Biochemist: Which surface does the binder cover? The target is a DUF559 domain-containing protein from Staphylococcus simulans: MRLLEEEDVLKKSKEDVKKLIEDIEKLMFNDLIYTNVFYGTTILDKCQSPIEQLYILYLNYYVNSGTDFKINILPQFVINTRGGKYKVDFHVRVSQSFVITNDSGTKYFERSTSLCIECDGHDFHEKTKQQVQKDKQRERDIISNGYTIIRFTGSEIFNSPIKCARETTRILEEMIERKGFKKIDVD

The starting design is a 67-residue minibinder: MTMFELLEEIVLQESAESNRYFRELKEKVARVRYYRRAGDERRARRAMRALTDLVFDILEEYKRKNQ

A model of the two together, with the target as the first chain:
Amino acid sequence: MRLLEEEDVLKKSKEDVKKLIEDIEKLMFNDLIYTNVFYGTTILDKCQSPIEQLYILYLNYYVNSGTDFKINILPQFVINTRGGKYKVDFHVRVSQSFVITNDSGTKYFERSTSLCIECDGHDFHEKTKQQVQKDKQRERDIISNGYTIIRFTGSEIFNSPIKCARETTRILEEMIERKGFKKIDVD
Amino acid sequence: MTMFELLEEIVLQESAESNRYFRELKEKVARVRYYRRAGDERRARRAMRALTDLVFDILEEYKRKNQ
């Protein structure tokens, strides 16, 4: 009878971990490839900074892989207000839908919500009192036009882009839960 | 070093005392596979979210401990 060596047991455990991590990588990697092919290249090209690109790549991945949302991302989104023409880094719309099919036919129901997102890369050291006032007026103008806006700093995004994406998703989930589903004509 | 290479090292390091990460990750993978095979897209996406959250929770904890 051959006794098992410590190396035999440890080697088997290392192989089990490697296989598990390979399986995880394949699961996550396939979703990331899909995102890059359809949305990432168009959206990424319109971003104004690497911080914006990092944020939106993780948001797009997290939403598409882990929610039933259909997401629409518009980078460099323009809002015309009485107080000015403003450009936000992203406008994000998410929707949820379901279908009821019965003897009377097929009915499509949908609810949606939207959010403006700013990725603030440099504001900590360069903002004057006048710039702070202008930023606050811009925010009021955007809100008065019916938009909700959130902000992440460049440091938050750099340190943990996935945390920013998870928080954005949770906010969108809270916002959409307040919406009623409406019957939609699909023609 | 990729984040998956780092995750592997973290799971191996923890396994000296406990196989908790390994068991939890394996269960999350199994749930994704189960619901995908069943054609339950909604539950498969929820399972995928749980897997993604666990992976990044492990990586973020490691970053805090090694700051």

Structural biologist: Binder helices 1 and 2 cover a target helix bearing V17, L20, I21, I24, L27 and M28. Helix 3 extends across the target's Y62, I162 and R166. All structures and binding outcomes here are computed, not measured.

Biochemist: The first trial is M3K/R45M/L51I. In the binder, M3 grazes target M28, R45 hydrogen-bonds to the T67 backbone, and L51 touches I24. What happens?

Structural biologist: It is predicted to bind more weakly, so the start remains the incumbent, our best so far. I51 keeps I24 and K3 has no partner. M45 meets target N64 and S65 without the hydrogen bond, a possible cost.

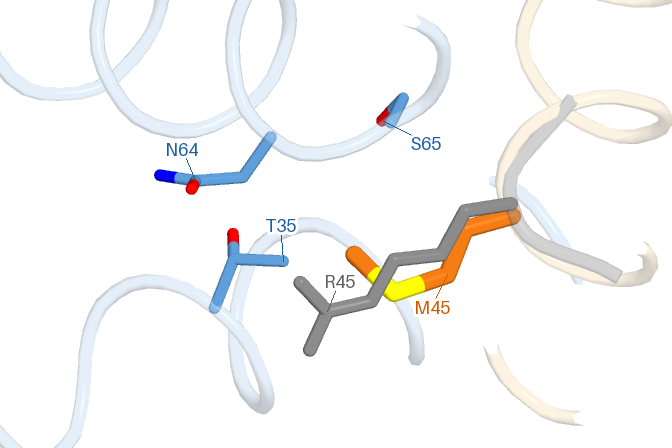
R45M near target T35, N64 and S65, with the old side chain gray, the new one orange and target residues blue. These views use one predicted model apiece and draw its polar contacts as dashes; the text counts only contacts that most of the models share.

Biochemist: What about E8Y/V11T/L12Y? E8 touches target K18 and I21, V11 touches V17, and L12 touches K14 and V17.

Structural biologist: The trio is predicted to diminish binding. Those contacts survive and Y8 adds V17, but helix 3 loses contacts with target M28, Y62 and T67. Perhaps the rings disturb the binder's seating.

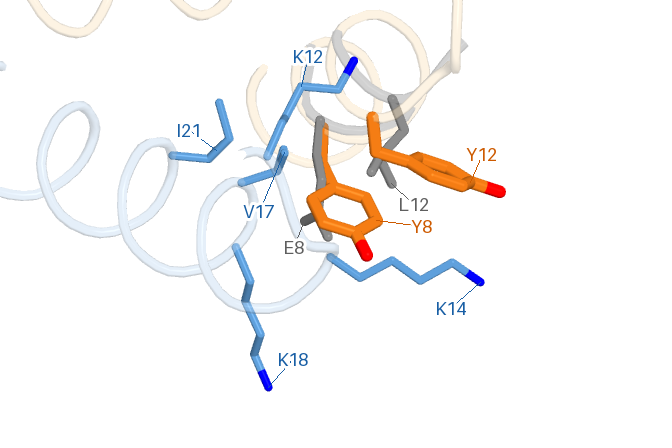
E8Y and L12Y with target K12, K14, V17, K18 and I21.

Biochemist: And M3I/L25H/T52S? Besides M3 grazing M28, L25 touches target I24, while T52 hydrogen-bonds to Y61 and touches Y62.

Structural biologist: This variant is predicted to bind more weakly. I3 is unengaged, and S52 keeps Y61 but loses Y62. H25 sits against target L20 and I24, probably too greasy a spot for a polar ring.

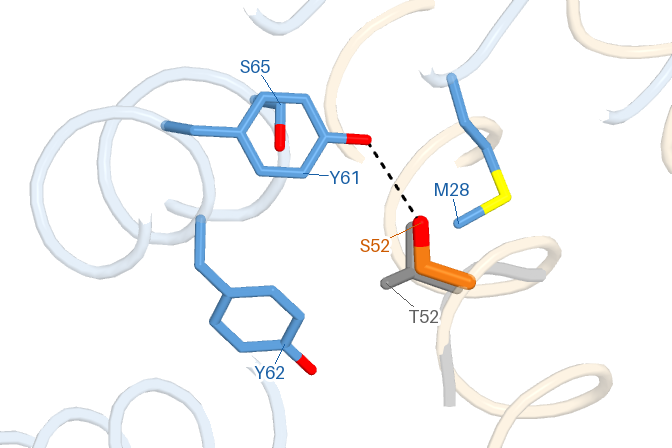
T52S with target M28, Y61, Y62 and S65.

Biochemist: What does R45K do alone, given arginine's bond to the target's T67 backbone?

Structural biologist: It is predicted to boost binding and becomes the incumbent. Lysine bonds to the target's N64 backbone and rests against G66. Its smaller charged tip may fit better where that helix ends.

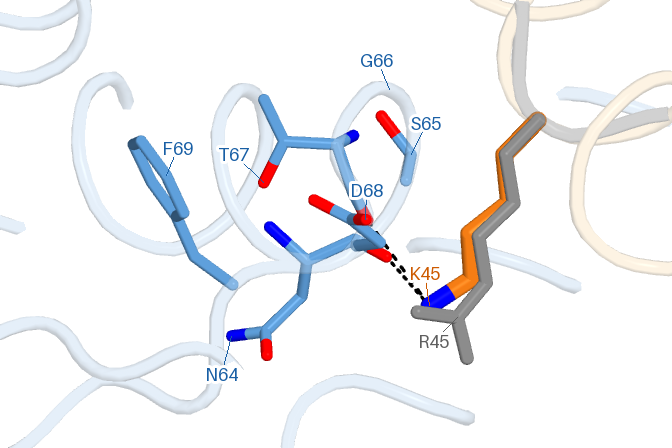
R45K with target residues N64 through F69.

Biochemist: Next is R33S/R36Y/D57S. The old residues form salt bridges with target D23, D31 and R166, respectively.

Structural biologist: It is predicted to bind much more weakly. None of the replacements holds onto the target. The bridges probably matter, though their individual worth is unresolved.

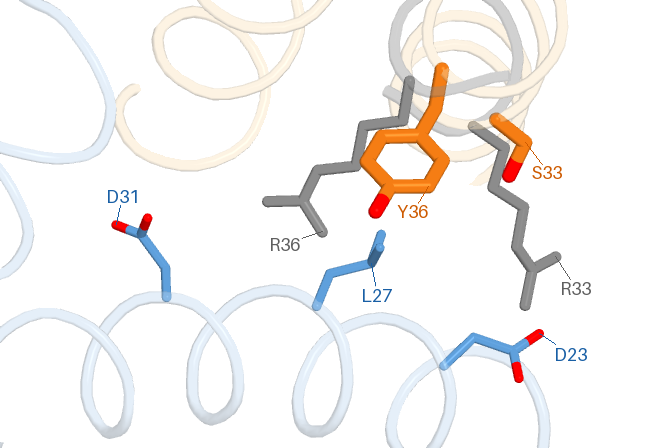
R33S and R36Y with target D23, L27 and D31.

Biochemist: How about F4L/R49K/D57N? F4 touches target I24, E25 and M28. R49 touches G66, hydrogen-bonds to Y62 and pairs with E173, while D57 pairs with R166.

Structural biologist: Together they are predicted to diminish binding sharply. L4 touches only E25 and F29, K49 retains only G66, and neutral N57 loses its bridge. Lysine apparently lacks arginine's reach here, though any of these losses could contribute.

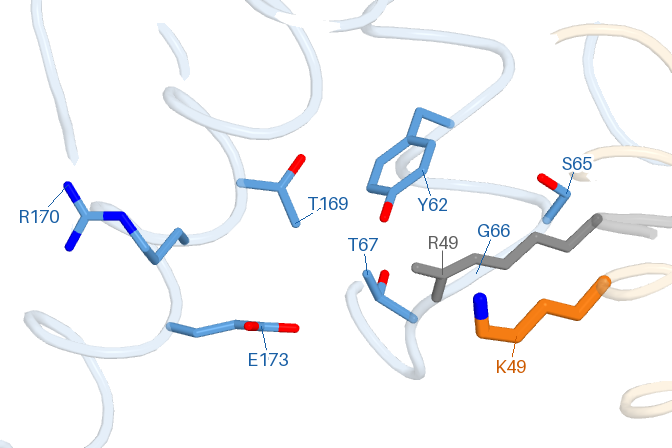
R49K with target residues including Y62, G66 and E173.

Biochemist: And F4W/E8L/K45F? F4 lies against target I24, E25 and M28, E8 against K18 and I21, and K45 against N64 and G66.

Structural biologist: The design is predicted to bind far more weakly. W4 adds target I21 and F29, and L8 adds V17. F45 moves to T67 and D68, giving up a charge and a hydrogen bond, which may outweigh those gains.

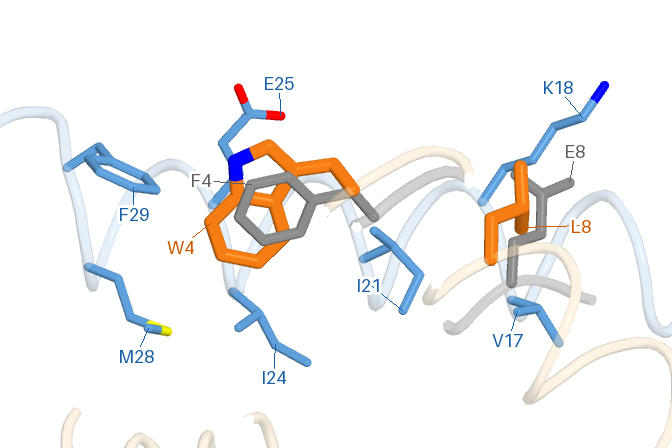
F4W and E8L with target residues including V17, I21, M28 and F29.

Biochemist: What of L12Y/D53E/E60L? L12 touches target K14 and V17, D53 bonds to Y62 and R166, and E60 hydrogen-bonds to S160.

Structural biologist: They are predicted to diminish binding greatly, and the binder shifts. Y12 adds target S13, L60 meets F158 and N159, and E53 merely brushes Y58 and I162. Losing the polar links around Y62 and R166 is a plausible cause.

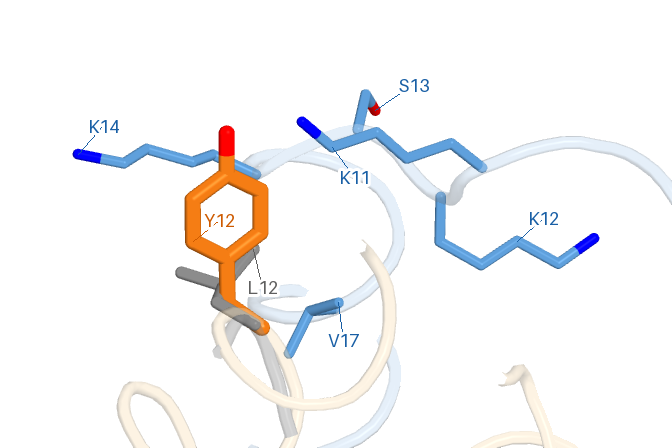
L12Y with target K11, K12, S13, K14 and V17.

Biochemist: Then L12Y/R36M/K45L? L12 touches target K14 and V17, R36 pairs with D31, and K45 bonds to the N64 backbone.

Structural biologist: This one is predicted to bind much more weakly. Y12 keeps both partners, but M36 only skims target L27, and L45 skims S65. Removing two positive groups with polar partners probably hurts.

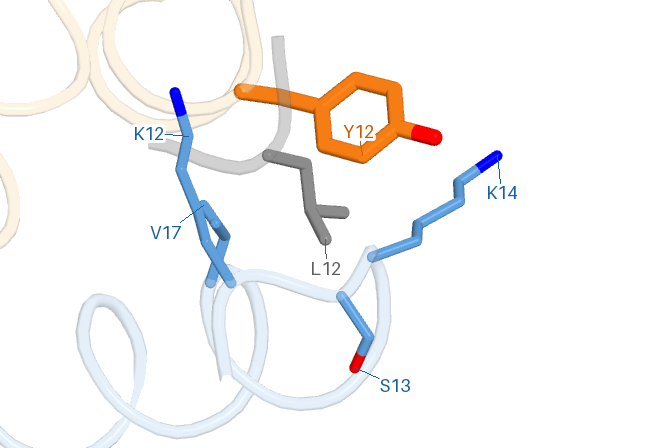
L12Y with target K12, S13, K14 and V17.

Biochemist: How does E8L/E41P/F56M fare? E8 touches target K18 and I21, E41 has no lasting partner, and F56 touches Y58 and I162.

Structural biologist: It is predicted to bind more tightly, and all three carry forward. L8 adds target V17, M56 lies against I162 and R166, and P41 stays clear. Binder E60 trades S160 for a salt bridge with R166. That bridge or leucine's hydrophobic fit may help, but no substitution is isolated.

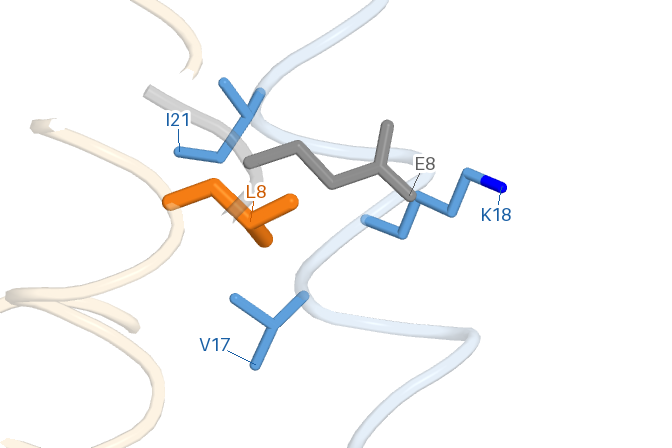
E8L with target V17, K18 and I21.

Biochemist: What about K45Y? The lysine now rests against target S65 and G66.

Structural biologist: It is predicted to diminish binding substantially. Tyrosine keeps only S65. This site, near the target's acidic D68, seems to prefer a slim, positive side chain.

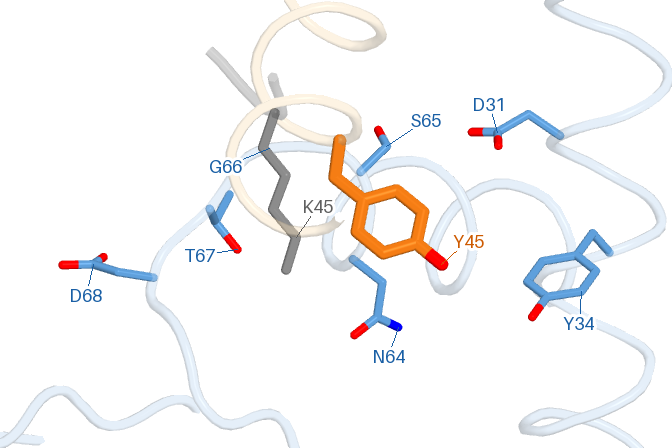
K45Y with target residues including S65, G66 and D68.

Biochemist: And F4L/L12M/F22S? F4 covers target I24, E25 and M28, L12 covers K14 and V17, and F22 covers D16, V17 and L20.

Structural biologist: The combination is predicted to bind more weakly. M12 adds K18, but L4 keeps only E25 and S22 hardly reaches L20. Removing both rings likely leaves hydrophobic surface uncovered.

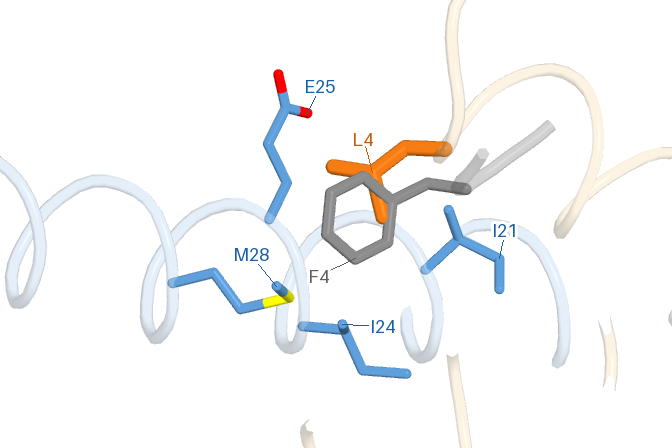
F4L with target I21, I24, E25 and M28.

Biochemist: What does F22W do where phenylalanine meets target D16, V17 and L20?

Structural biologist: It is predicted to diminish binding. Tryptophan keeps all three and adds target K12, so its contacts don't explain the result.

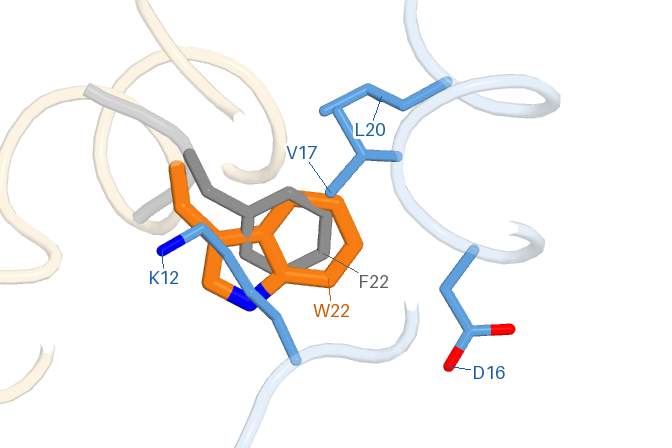
F22W with target K12, D16, V17 and L20.

Biochemist: And L25K, where leucine touches target I24?

Structural biologist: It is predicted to bind far more weakly, and the complex is too uncertain to read contacts from. Burying a charge against hydrophobic residues is probably costly, consistent with the earlier histidine.

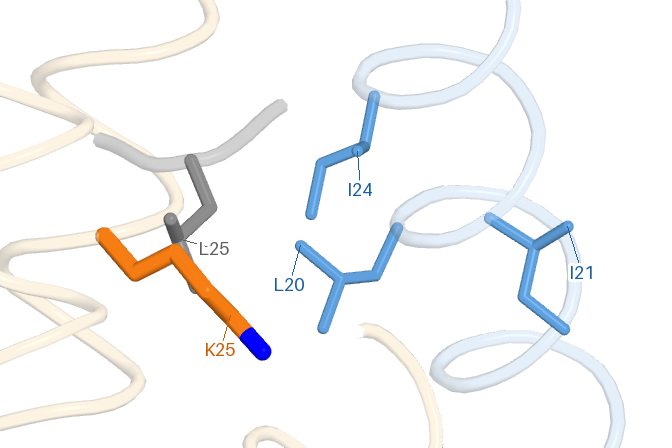
L25K with target L20, I21 and I24.

Biochemist: How about T52Y? The threonine now touches target Y62 and I162.

Structural biologist: It is predicted to diminish binding severely. Tyrosine meets target M28, Y58 and Y61 instead, and binder R49 loses its bridge to E173. The ring is probably too bulky for helix 3 to settle as before.

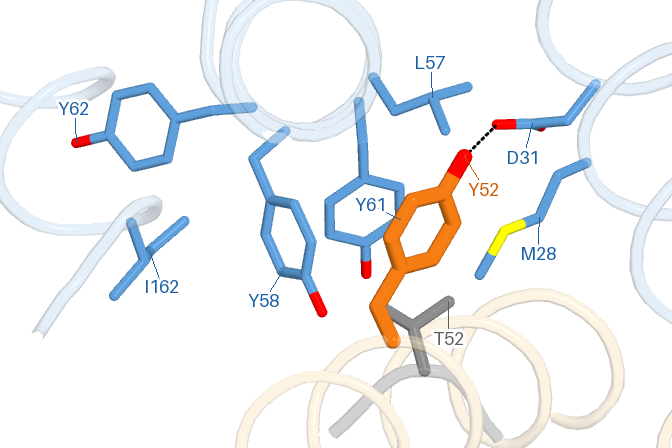
T52Y with target residues including M28, Y58, Y61, Y62 and I162.

Biochemist: Next, S18A/R20E/M48S? Binder S18 and R20 have no stable partners, while M48 touches target L27 and M28.

Structural biologist: This is predicted to bind more tightly and becomes the incumbent. S48 hydrogen-bonds to target D31, A18 brushes K12, and E20 remains free. Binder Q13 and N19 also bond to target K12. These polar links may help, though the credit cannot be divided.

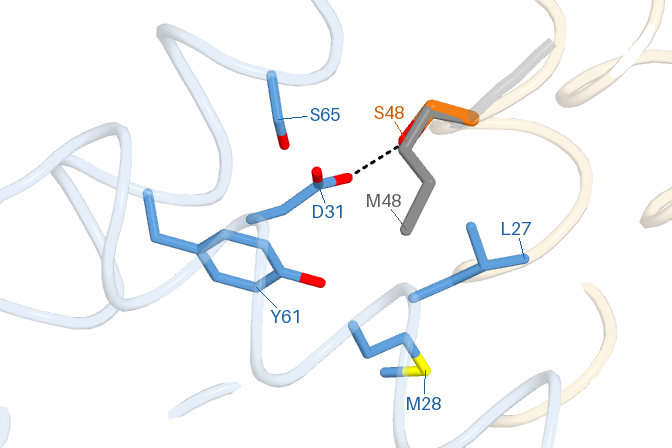
M48S with target L27, M28, D31, Y61 and S65.

Biochemist: What about V11A/R23E/K45L? V11 touches target V17 and bonds through its backbone to K12. R23 grazes target L10, and K45 touches S65 and G66 while bonding to the T67 backbone.

Structural biologist: They are predicted to diminish binding. A11 keeps its backbone bond but loses V17, and E23 is unengaged. L45 meets target D31, Y34, T35 and S65, while binder R42 loses a bridge to D68. The new packing apparently cannot offset these losses.

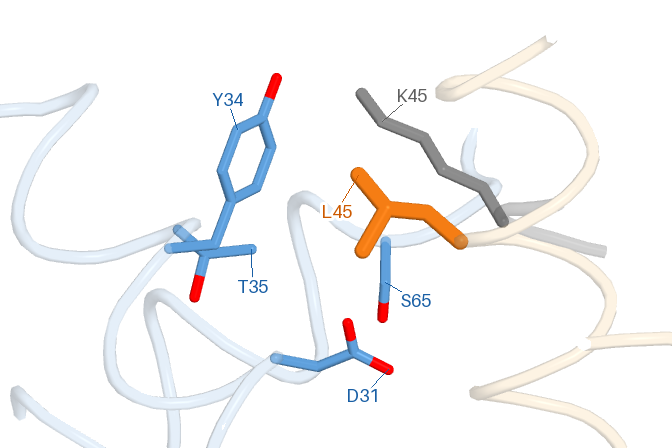
K45L with target D31, Y34, T35 and S65.

Biochemist: And L51K/D53M/E60D? L51 touches target I24, D53 bonds to Y62 and R166, and E60 touches K163 and pairs with R166.

Structural biologist: The variant is predicted to bind much more weakly, with no trustworthy placement on the target. A charge beside I24, a missing acid and a shortened acid could each contribute.

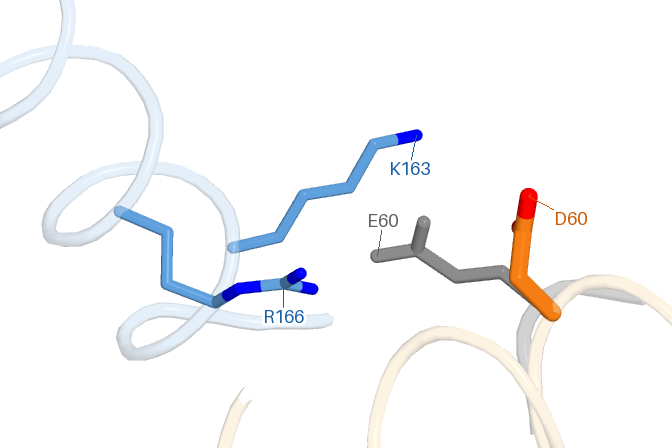
E60D with target K163 and R166.

Biochemist: Which design is best overall?

Structural biologist: The incumbent, carrying E8L/S18A/R20E/E41P/R45K/M48S/F56M. It is predicted to bind far more tightly than the start, with a confidently modelled interface. Its sequence is: MTMFELLLEIVLQESAEANEYFRELKEKVARVRYYRRAGDPRRAKRASRALTDLVMDILEEYKRKNQ

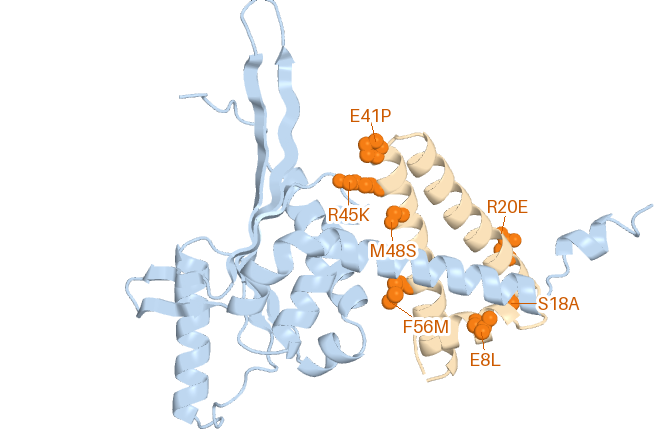
The final complex, with the target pale blue, the binder pale orange and side chains differing from the start as orange spheres.

Biochemist: So what does this target want?

Structural biologist: The predictions favor hydrophobic cover for the target's V17, L20, I21, I24 and M28, supplied by binder F4, L7, L8, V11, L12, F22, L25, V29 and L51. Around it they favor matched charges: binder R33, R36, R42 and R49 facing target D23, D31, D68 and E173, and binder D53, D57 and E60 surrounding target R166. Binder R49 and D53 also hydrogen-bond to target Y62, and M56 covers I162.

Single substitutions support lysine at binder position 45, phenylalanine over tryptophan at 22, leucine over lysine at 25, and threonine over tyrosine at 52. L8, S48 and M56 have support only in combination. The predictions argue against burying charge, stripping salt bridges and putting aromatic rings at 45 or 52, and extra contacts alone do not ensure tighter predicted binding.